# Minibinder design against a STAS/SEC14 domain-containing protein

Target, a STAS/SEC14 domain-containing protein from a Cytophagales bacterium (possibly a single domain of it): MKQIVGWLNSNLERELYAAPMKEPSISFHYVPAHEYLLIKVVGVYQATAENHVFLEFLERMNQFGVKKALVDYREGTYQSNTLTALDRPRLLESLKIPRSFRIASVHQEKTESLHFLESLLQNHQYKFRIFTQMQEAKEWLEISGPLPEE

Starting minibinder, 92 residues: SLEEKFKELNPKELVLGIKAAAESDDPDSVEQLAVLIDVLLKKEKKAEVELVTKGGKSFKFKSGASPKKIYEAVKALKDLGEPITVKPSDLQ

Backbone model:
């Protein structure tokens, strides 16, 4: 067996620098110029019935006093199943996400799963739309200019 | 239960859910797709649902189809591992 594996397992610095993650990277950026929250998702996001990301989302929206959110999935993937999507409106209600928020989500492809999710949220009066073009999402949110990292 | 949850959907939402479950690689999508089809057909007596794989294998379901036969057909199609196209012919 490899001797290198033994000393690597005892290396404290290895624990401090966690290996490249298999979990998504989700970051929140306040953009004051047009008063919106940018959420960047890199990697695969697995939607679940319990989702602390929505609690942080709500906290940040309230912290910065904004009503607009742009979710950038261009470097990410949203994964869900039909039952999880069905329960999403109730999850948002239980977390007290305001229906006054306008939320645009930008993906490379608008899959059938995303179509289903969009329809469910809209039928529950959430201002939520899925886009495949960033410019269209910006127009719907009435924002302009480059994203913070562009 | 899945049936109770899916019964809350209107026919348009059921069709979208059927398409989403047909697209899905989730192991649970077999049961979810079968139950969605069953619920739609019970709500819309004149509706038909056709599932067609890229390879051409297909099943068409009409009102009165048994849930067991729907499940068996859906499982057979999903086991092929090919993309599935959904053709709801009529919601009237």
């Amino acid at each position: 067996m490899k001797q290198i594996v033994g000393w690597l397992n005892s290396n404290l610095e290895r624990e401090l620098y966690a290996a490249p993650m298999k979990e998504p990277s989700i970051s929140f950026h306040y953009v004051p110029a047009h008063e919106y929250l940018l959420i960047k998702v890199v990697g695969v996001y697995q939607a679940t019935a319990e989702n602390h990301v929505f609690l942080e989302f709500l906290e940040r929206m309230n912290q910065f006093g904004v009503k607009k959110a742009l979710v950038d999935y261009r470097e990410g993937t949203y994964q869900s199943n039909t039952l999880t999507a069905l329960d999403r409106p109730r999850l948002l209600e239980s977390l007290k996400i305001p229906r006054s928020f306008r939320i645009a989500s930008v993906h490379q492809e608008k899959t059938e799963s995303l179509h289903f999710l969009e329809s469910l949220l809209q039928n529950h009066q959430y201002k939520f739309r899925i886009f495949t073009q960033m410019q269209e999402a910006k127009e719907w949110l009435e924002i302009s200019g480059p994203l913070p990292e562009e | 239960s899945l049936e109770e949850k899916f019964k809350e959907l209107n026919p348009k939402e059921l069709v979208l859910g059927i398409k989403a479950a047909a697209e899905s690689d989730d192991p649970d999508s077999v049961e979810q797709l079968a139950v969605l089809i069953d619920v739609l057909l019970k709500k819309e007596k004149k509706a038909e649902v056709e599932l067609v794989t890229k390879g051409g294998k297909s099943f068409k379901f009409k009102s009165g189809a048994s849930p067991k036969k729907i499940y068996e057909a859906v499982k057979a199609l999903k086991d092929l591992g090919e993309p599935i196209t959904v053709k709801p012919s009529d919601l009237q």

The site spans two largely helical stretches of the target. One runs from Asn81 to Arg90 and includes Thr82, Leu83 and Leu86. The other runs from Thr111 to Asn123, with Glu112 and Ser113 at the start of a helix and Phe116 a turn along. Initially, the binder's helices 1 and 3 meet the first stretch, while helix 2 follows the second.

All structures and outcomes here are computed predictions, and none has been tested experimentally. Each step makes one replacement in the binder and is compared with the best design so far.

## The middle of helix 2

Step 1, p.Ala20Thr, gives a much poorer predicted binder. The original alanine rests against the target's Glu112 and Phe116, whereas the threonine variant cannot be placed on the target with confidence. Threonine branches right next to the backbone and is less comfortable in a helix. A likely reading is that the two proteins approach too closely here for anything much beyond a methyl group.

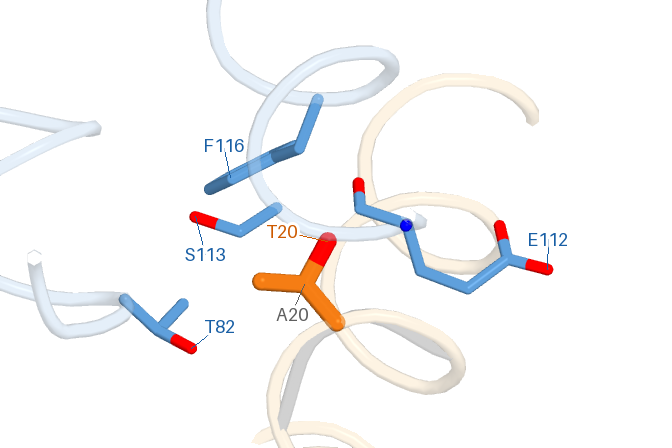
The p.Ala20Thr variant is laid onto the earlier pose near target Thr82, Glu112, Ser113 and Phe116, with the old side chain in gray, the new one in orange and target residues in blue. Throughout, dashed lines are the polar contacts of just the one model drawn; only those that persist from model to model count as bonds in the text.

Step 2, p.Ala21Ile, is strongly disfavored by the calculation. Ala21 only grazes the target's Thr82, and with isoleucine there is no reliable model of the complex. A light contact need not mean spare room: the bulky, branched side chain may crowd Thr82 or disturb the binder's own packing.

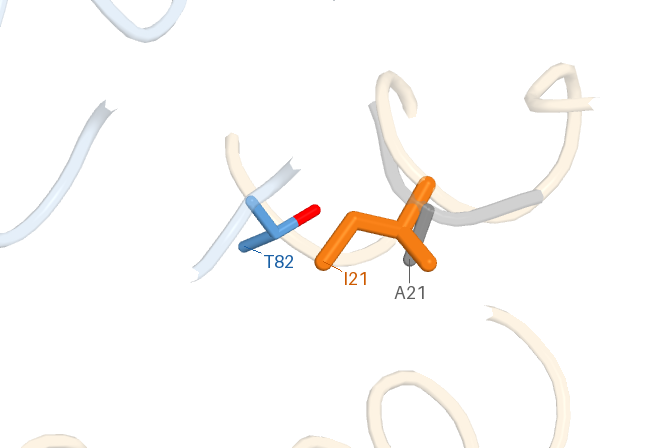
The p.Ala21Ile variant is laid onto the earlier pose beside target Thr82.

## Along the faces of helices 1 and 2

With p.Glu23His, step 3 underperforms in silico. Glu23 lies against the target's Thr111 and Glu112 and hydrogen-bonds to the backbone of Glu112 and Ser113. Histidine retains only the packing against Glu112. Elsewhere, binder Leu9 leaves target Phe116, and binder Glu13 settles against target Asn123. The first turn of a helix exposes backbone NH groups that suit a carboxylate, so glutamate probably caps the target's helix in a way the imidazole ring does not.

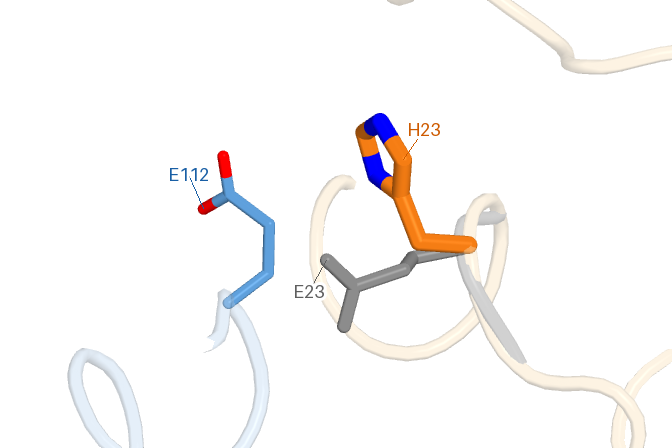
For p.Glu23His, the old binder is laid onto the new pose next to target Glu112.

Step 4, p.Phe6Met, comes out behind in the prediction. Phe6 covers both Thr82 and Leu86 of the target, but methionine reaches only Leu86. Binder Lys5 gains packing against target Asp87, and binder Gln32 gains a hydrogen bond to Thr82, without making up the difference. The broad, rigid ring seems to fill this patch better than a slender, flexible chain.

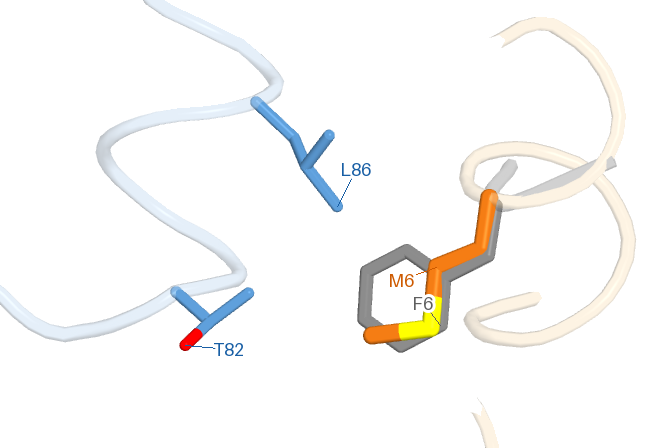
The p.Phe6Met replacement is shown with target Thr82 and Leu86.

In step 5, p.Lys19Leu yields a poorer predicted binder. Both side chains pack against the target's Glu112, but in the variant, binder Glu23 loses its hydrogen bond to the Ser113 backbone. Although the model shows no salt bridge from Lys19, its positive charge may help beside the acidic Glu112 and the binder's own Glu23. Leucine preserves the contact while removing that charge.

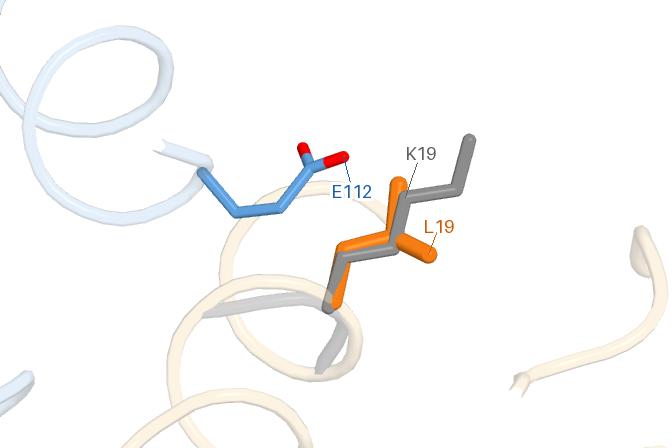
The p.Lys19Leu replacement is shown beside target Glu112.

Step 6, p.Leu16His, is disfavored by the calculation. Leu16 sits against the target's Phe116, and histidine touches His115 as well. Binder Glu13 also gains packing on target Asn123. However, binder Glu23 loses its contact with Thr111 and its bond to the Ser113 backbone, and binder Gln32 loses its bond to the Thr82 backbone. A polar ring is plausibly a worse partner for Phe116 than leucine, and accommodating it may shift the binder enough to loosen distant contacts.

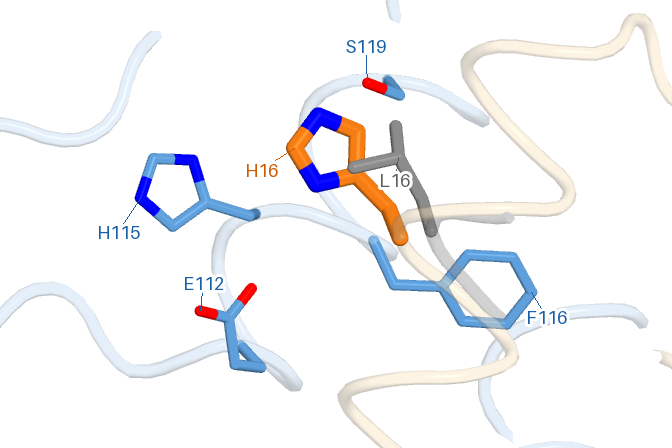
The p.Leu16His replacement is shown among target Glu112, His115, Phe116 and Ser119.

Step 7, p.Lys19Val, falls far behind in the prediction. Where lysine lies along the target's Glu112, valine leaves the binder with no dependable docked position. Like leucine, it removes the charge, but it is also shorter and less suited to a helix, which could explain the larger penalty.

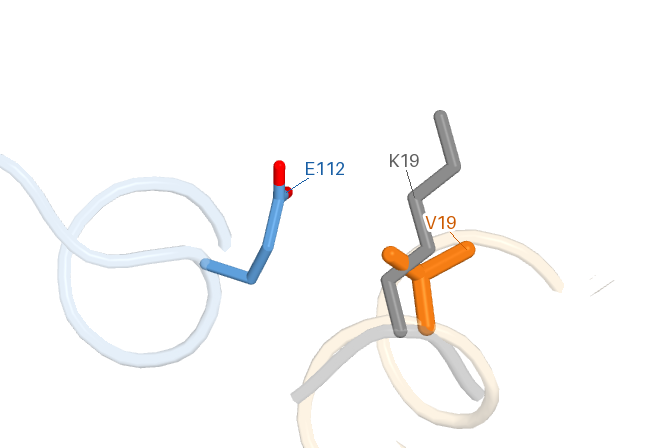
The p.Lys19Val replacement is shown beside target Glu112.

Step 8, p.Glu23Asn, underperforms by a wide margin in silico. Asparagine merely brushes the target's Glu112, giving up glutamate's packing on Thr111 and its backbone hydrogen bonds. It is neutral and one carbon shorter. Together with the histidine result, this suggests that hydrogen-bonding ability alone is insufficient here, and that reach, negative charge or both are needed.

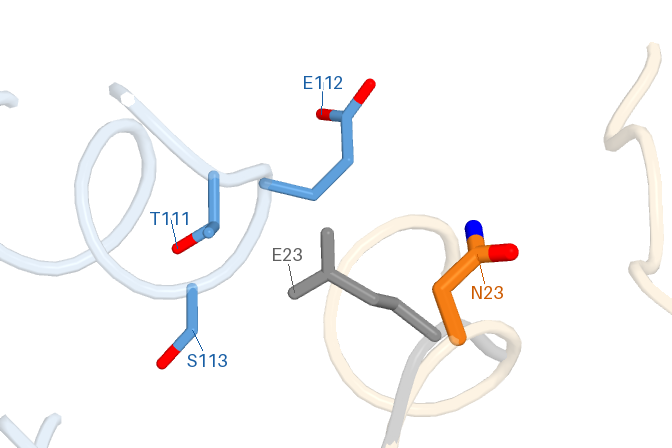
The p.Glu23Asn replacement is shown with target Thr111, Glu112 and Ser113.

## Helices 3 and 1, from target Asn81 to Arg90

Step 9, p.Gln32His, gives a better predicted binder and becomes the best design so far. Gln32 hydrogen-bonds to the backbone of the target's Thr82, while histidine instead packs against Asn81, Thr82 and Leu83. The gain comes even though binder Glu23 loses its bond to the Ser113 backbone and binder Asp26 loses its bond to target Asn81. A flat, partly polar ring seems well matched to this mixed surface, where broader coverage may be worth more than exposed hydrogen bonds. Later steps all carry His32.

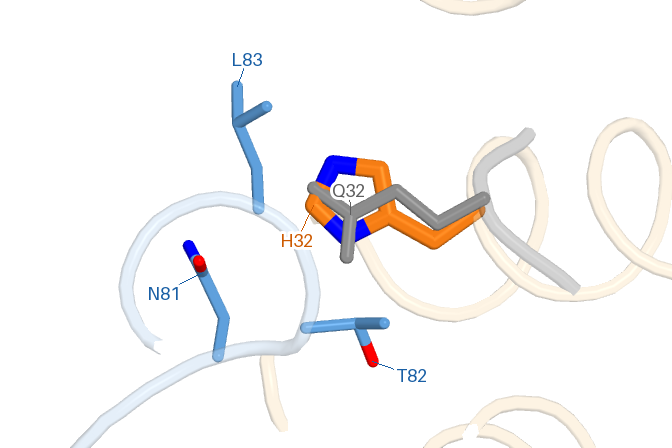
The p.Gln32His replacement is shown with target Asn81, Thr82 and Leu83.

In step 10, p.Glu8Tyr comes out far behind in the prediction. Glu8 forms a salt bridge with the target's Arg90 in the starting design, but has no consistent target contact in the His32 design. Tyrosine packs against Arg90, and other contacts give way: binder Lys5 loses its salt bridge to Asp87, Leu9 leaves Phe116, and Leu36 leaves Thr82. The large ring may gain its peripheral contact by levering the binder away from more central ones.

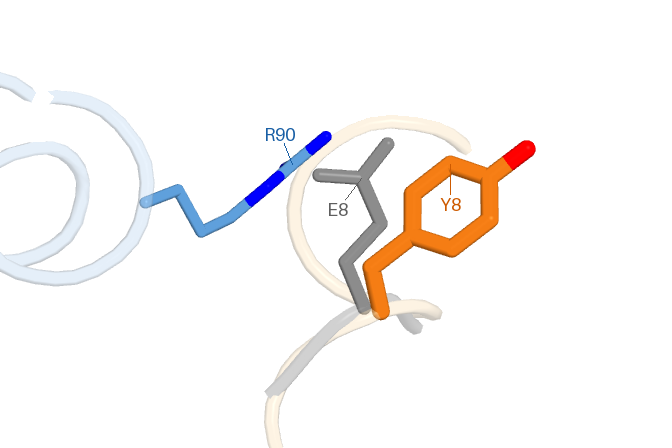
For p.Glu8Tyr, the old binder is laid onto the new pose next to target Arg90.

Step 11, p.Glu8Ile, is about level in the prediction, so Glu8 stays. Isoleucine adds packing against the target's Leu86, while binder Lys5 again loses its salt bridge to Asp87, and the two effects may cancel. Since both replacements of Glu8 break that bridge, its loss alone is unlikely to explain the tyrosine result. The nonpolar contacts that isoleucine preserves are the more probable difference.

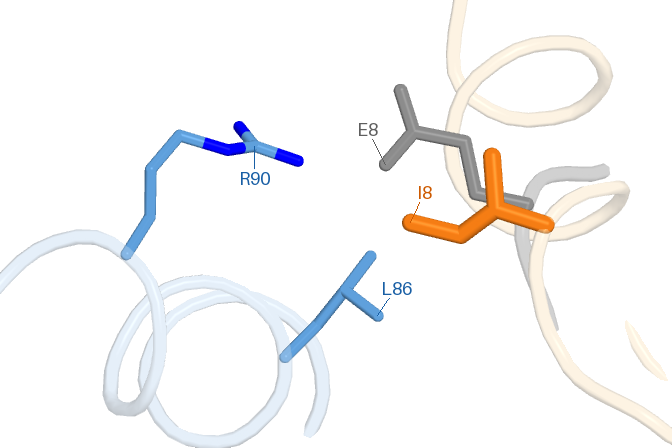
The p.Glu8Ile replacement is shown with target Leu86 and Arg90.

## Helix 2 and the loop that follows it

Step 12, p.Gly17Ala, underperforms in silico. Gly17 is only just in contact with the target's Thr82 and Phe116, and alanine packs against Phe116. No other contact changes, so the contacts do not explain the setback. Alanine usually stabilizes a helix relative to glycine, but here even a methyl group may hold the binder slightly off the target.

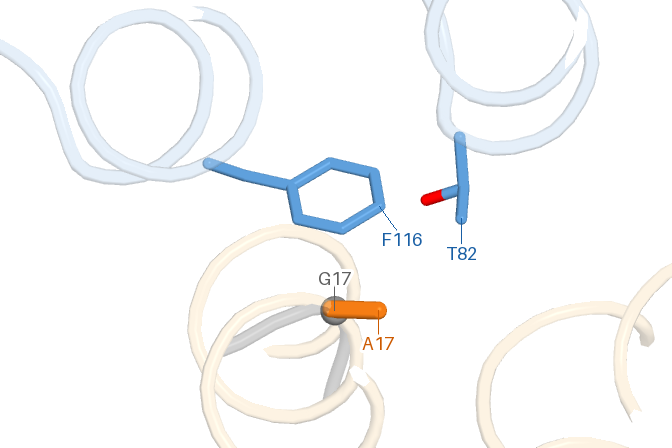
The p.Gly17Ala replacement is shown with target Thr82 and Phe116.

With p.Ala20Leu, step 13 gives a far poorer predicted binder. In place of alanine's fit against the target's Glu112 and Phe116, there is no trustworthy arrangement of the complex. Leucine is nonpolar and forms helices readily, yet it fares badly just as threonine does. Size is therefore the simplest explanation for both results.

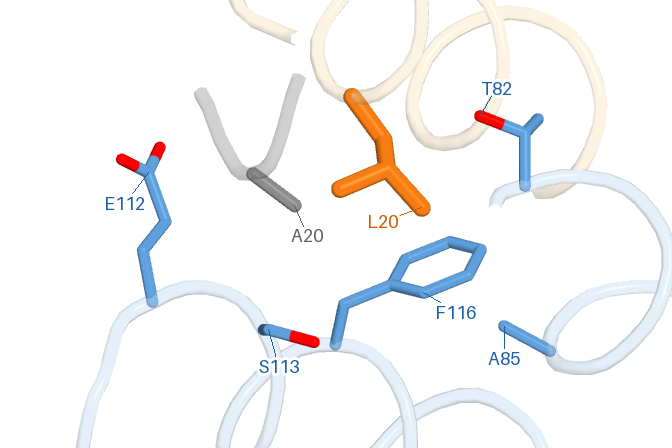
The p.Ala20Leu variant is laid onto the earlier pose near target Thr82, Ala85, Glu112, Ser113 and Phe116.

Step 14, p.Ser24Asn, is favored by the calculation and is carried forward with His32 as the best design so far. Ser24, in the loop after helix 2, makes no lasting contact with the target. Asparagine hydrogen-bonds to the target's Ser113, and neighboring Glu23 now bonds to both the backbone and the side chain of that serine. Binder Ala20 gives up its packing on Glu112, and Asp26 its packing on Asn81. The longer amide appears to span a gap that serine cannot, helping to organize a polar network at the start of the target's helix.

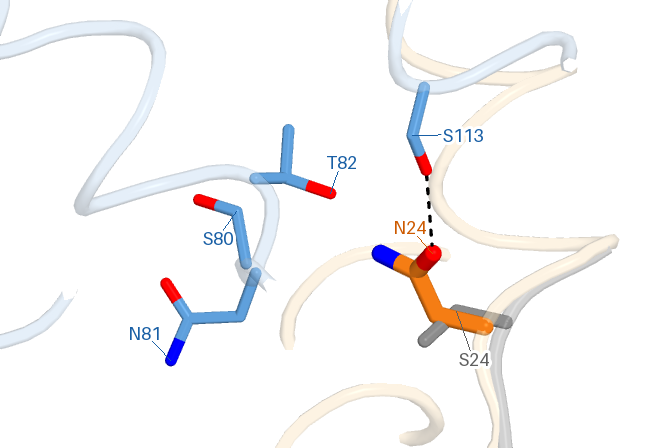
The p.Ser24Asn replacement is shown with target Ser80, Asn81, Thr82 and Ser113.

Step 15, p.Ala21Ser, performs about the same in silico and is not retained. Serine turns alanine's faint contact with the target's Thr82 into a hydrogen bond. That bond may only repay the cost of taking a hydroxyl out of water and of serine's weaker helix preference. Set beside the isoleucine result, this suggests that small size matters more than polarity at position 21.

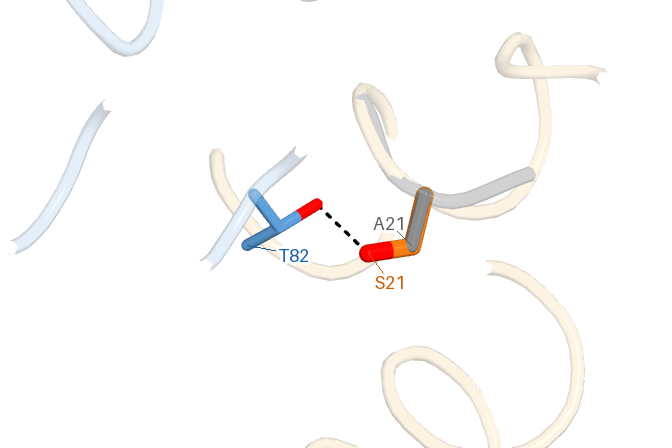
The p.Ala21Ser replacement is shown beside target Thr82.

In step 16, p.Pro11Ser is neither favored nor disfavored by the calculation, and Pro11 remains. Neither residue makes a persistent contact with the target. Proline and serine are both common near the start of a helix, which may be why the exchange has so little effect.

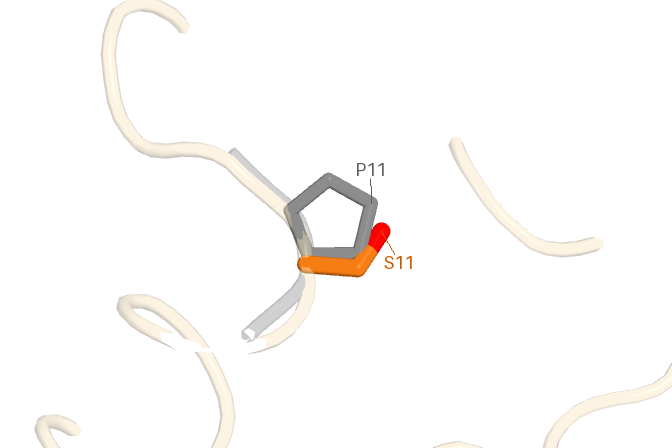
The p.Pro11Ser replacement is shown with no target residue near enough to be drawn.

## The whole interface

The best design overall is p.Ser24Asn+p.Gln32His, from step 14. It is a far better predicted binder than the starting design, and its interface is modelled with confidence.

Final sequence: SLEEKFKELNPKELVLGIKAAAENDDPDSVEHLAVLIDVLLKKEKKAEVELVTKGGKSFKFKSGASPKKIYEAVKALKDLGEPITVKPSDLQ

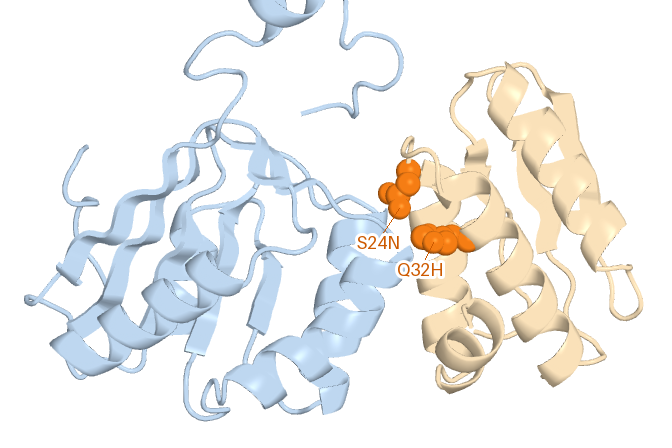
The final complex is shown with the target in pale blue, the binder in pale orange and the side chains changed by p.Ser24Asn+p.Gln32His as orange spheres.

The predictions favor a binder that covers the target's nonpolar patches closely. Binder Leu9, Leu16 and Ala20 meet Phe116, while Phe6 and Leu9 cover Leu86, Phe6 and Leu36 meet Thr82, and Leu2 meets Leu83. Among the residues tried, the calculation prefers an aromatic ring at position 6, leucine at 16, and histidine at 32, where it spreads across target Asn81 to Leu83.

Around the target's Thr111 to Ser113, the favored chemistry is polar: a long, positive lysine at binder position 19, glutamate at 23 to cap the target's helix, and asparagine at 24 to reach Ser113. Binder Glu13 bonds to target Asn123 and binder Lys5 pairs with target Asp87, although Lys5 also lies near the like-charged Arg90. Neither of these positions has been varied.

Helix 2 is predicted to do best with very small residues at the close approach: glycine at 17, alanine at 20, and alanine or serine at 21. The calculation argues against added bulk there, against aliphatic residues at 19, against shorter or neutral substitutes for Glu23, and against a large ring at 8. An added contact is a poor guide on its own, since several variants gain one and are predicted to bind no better, or worse.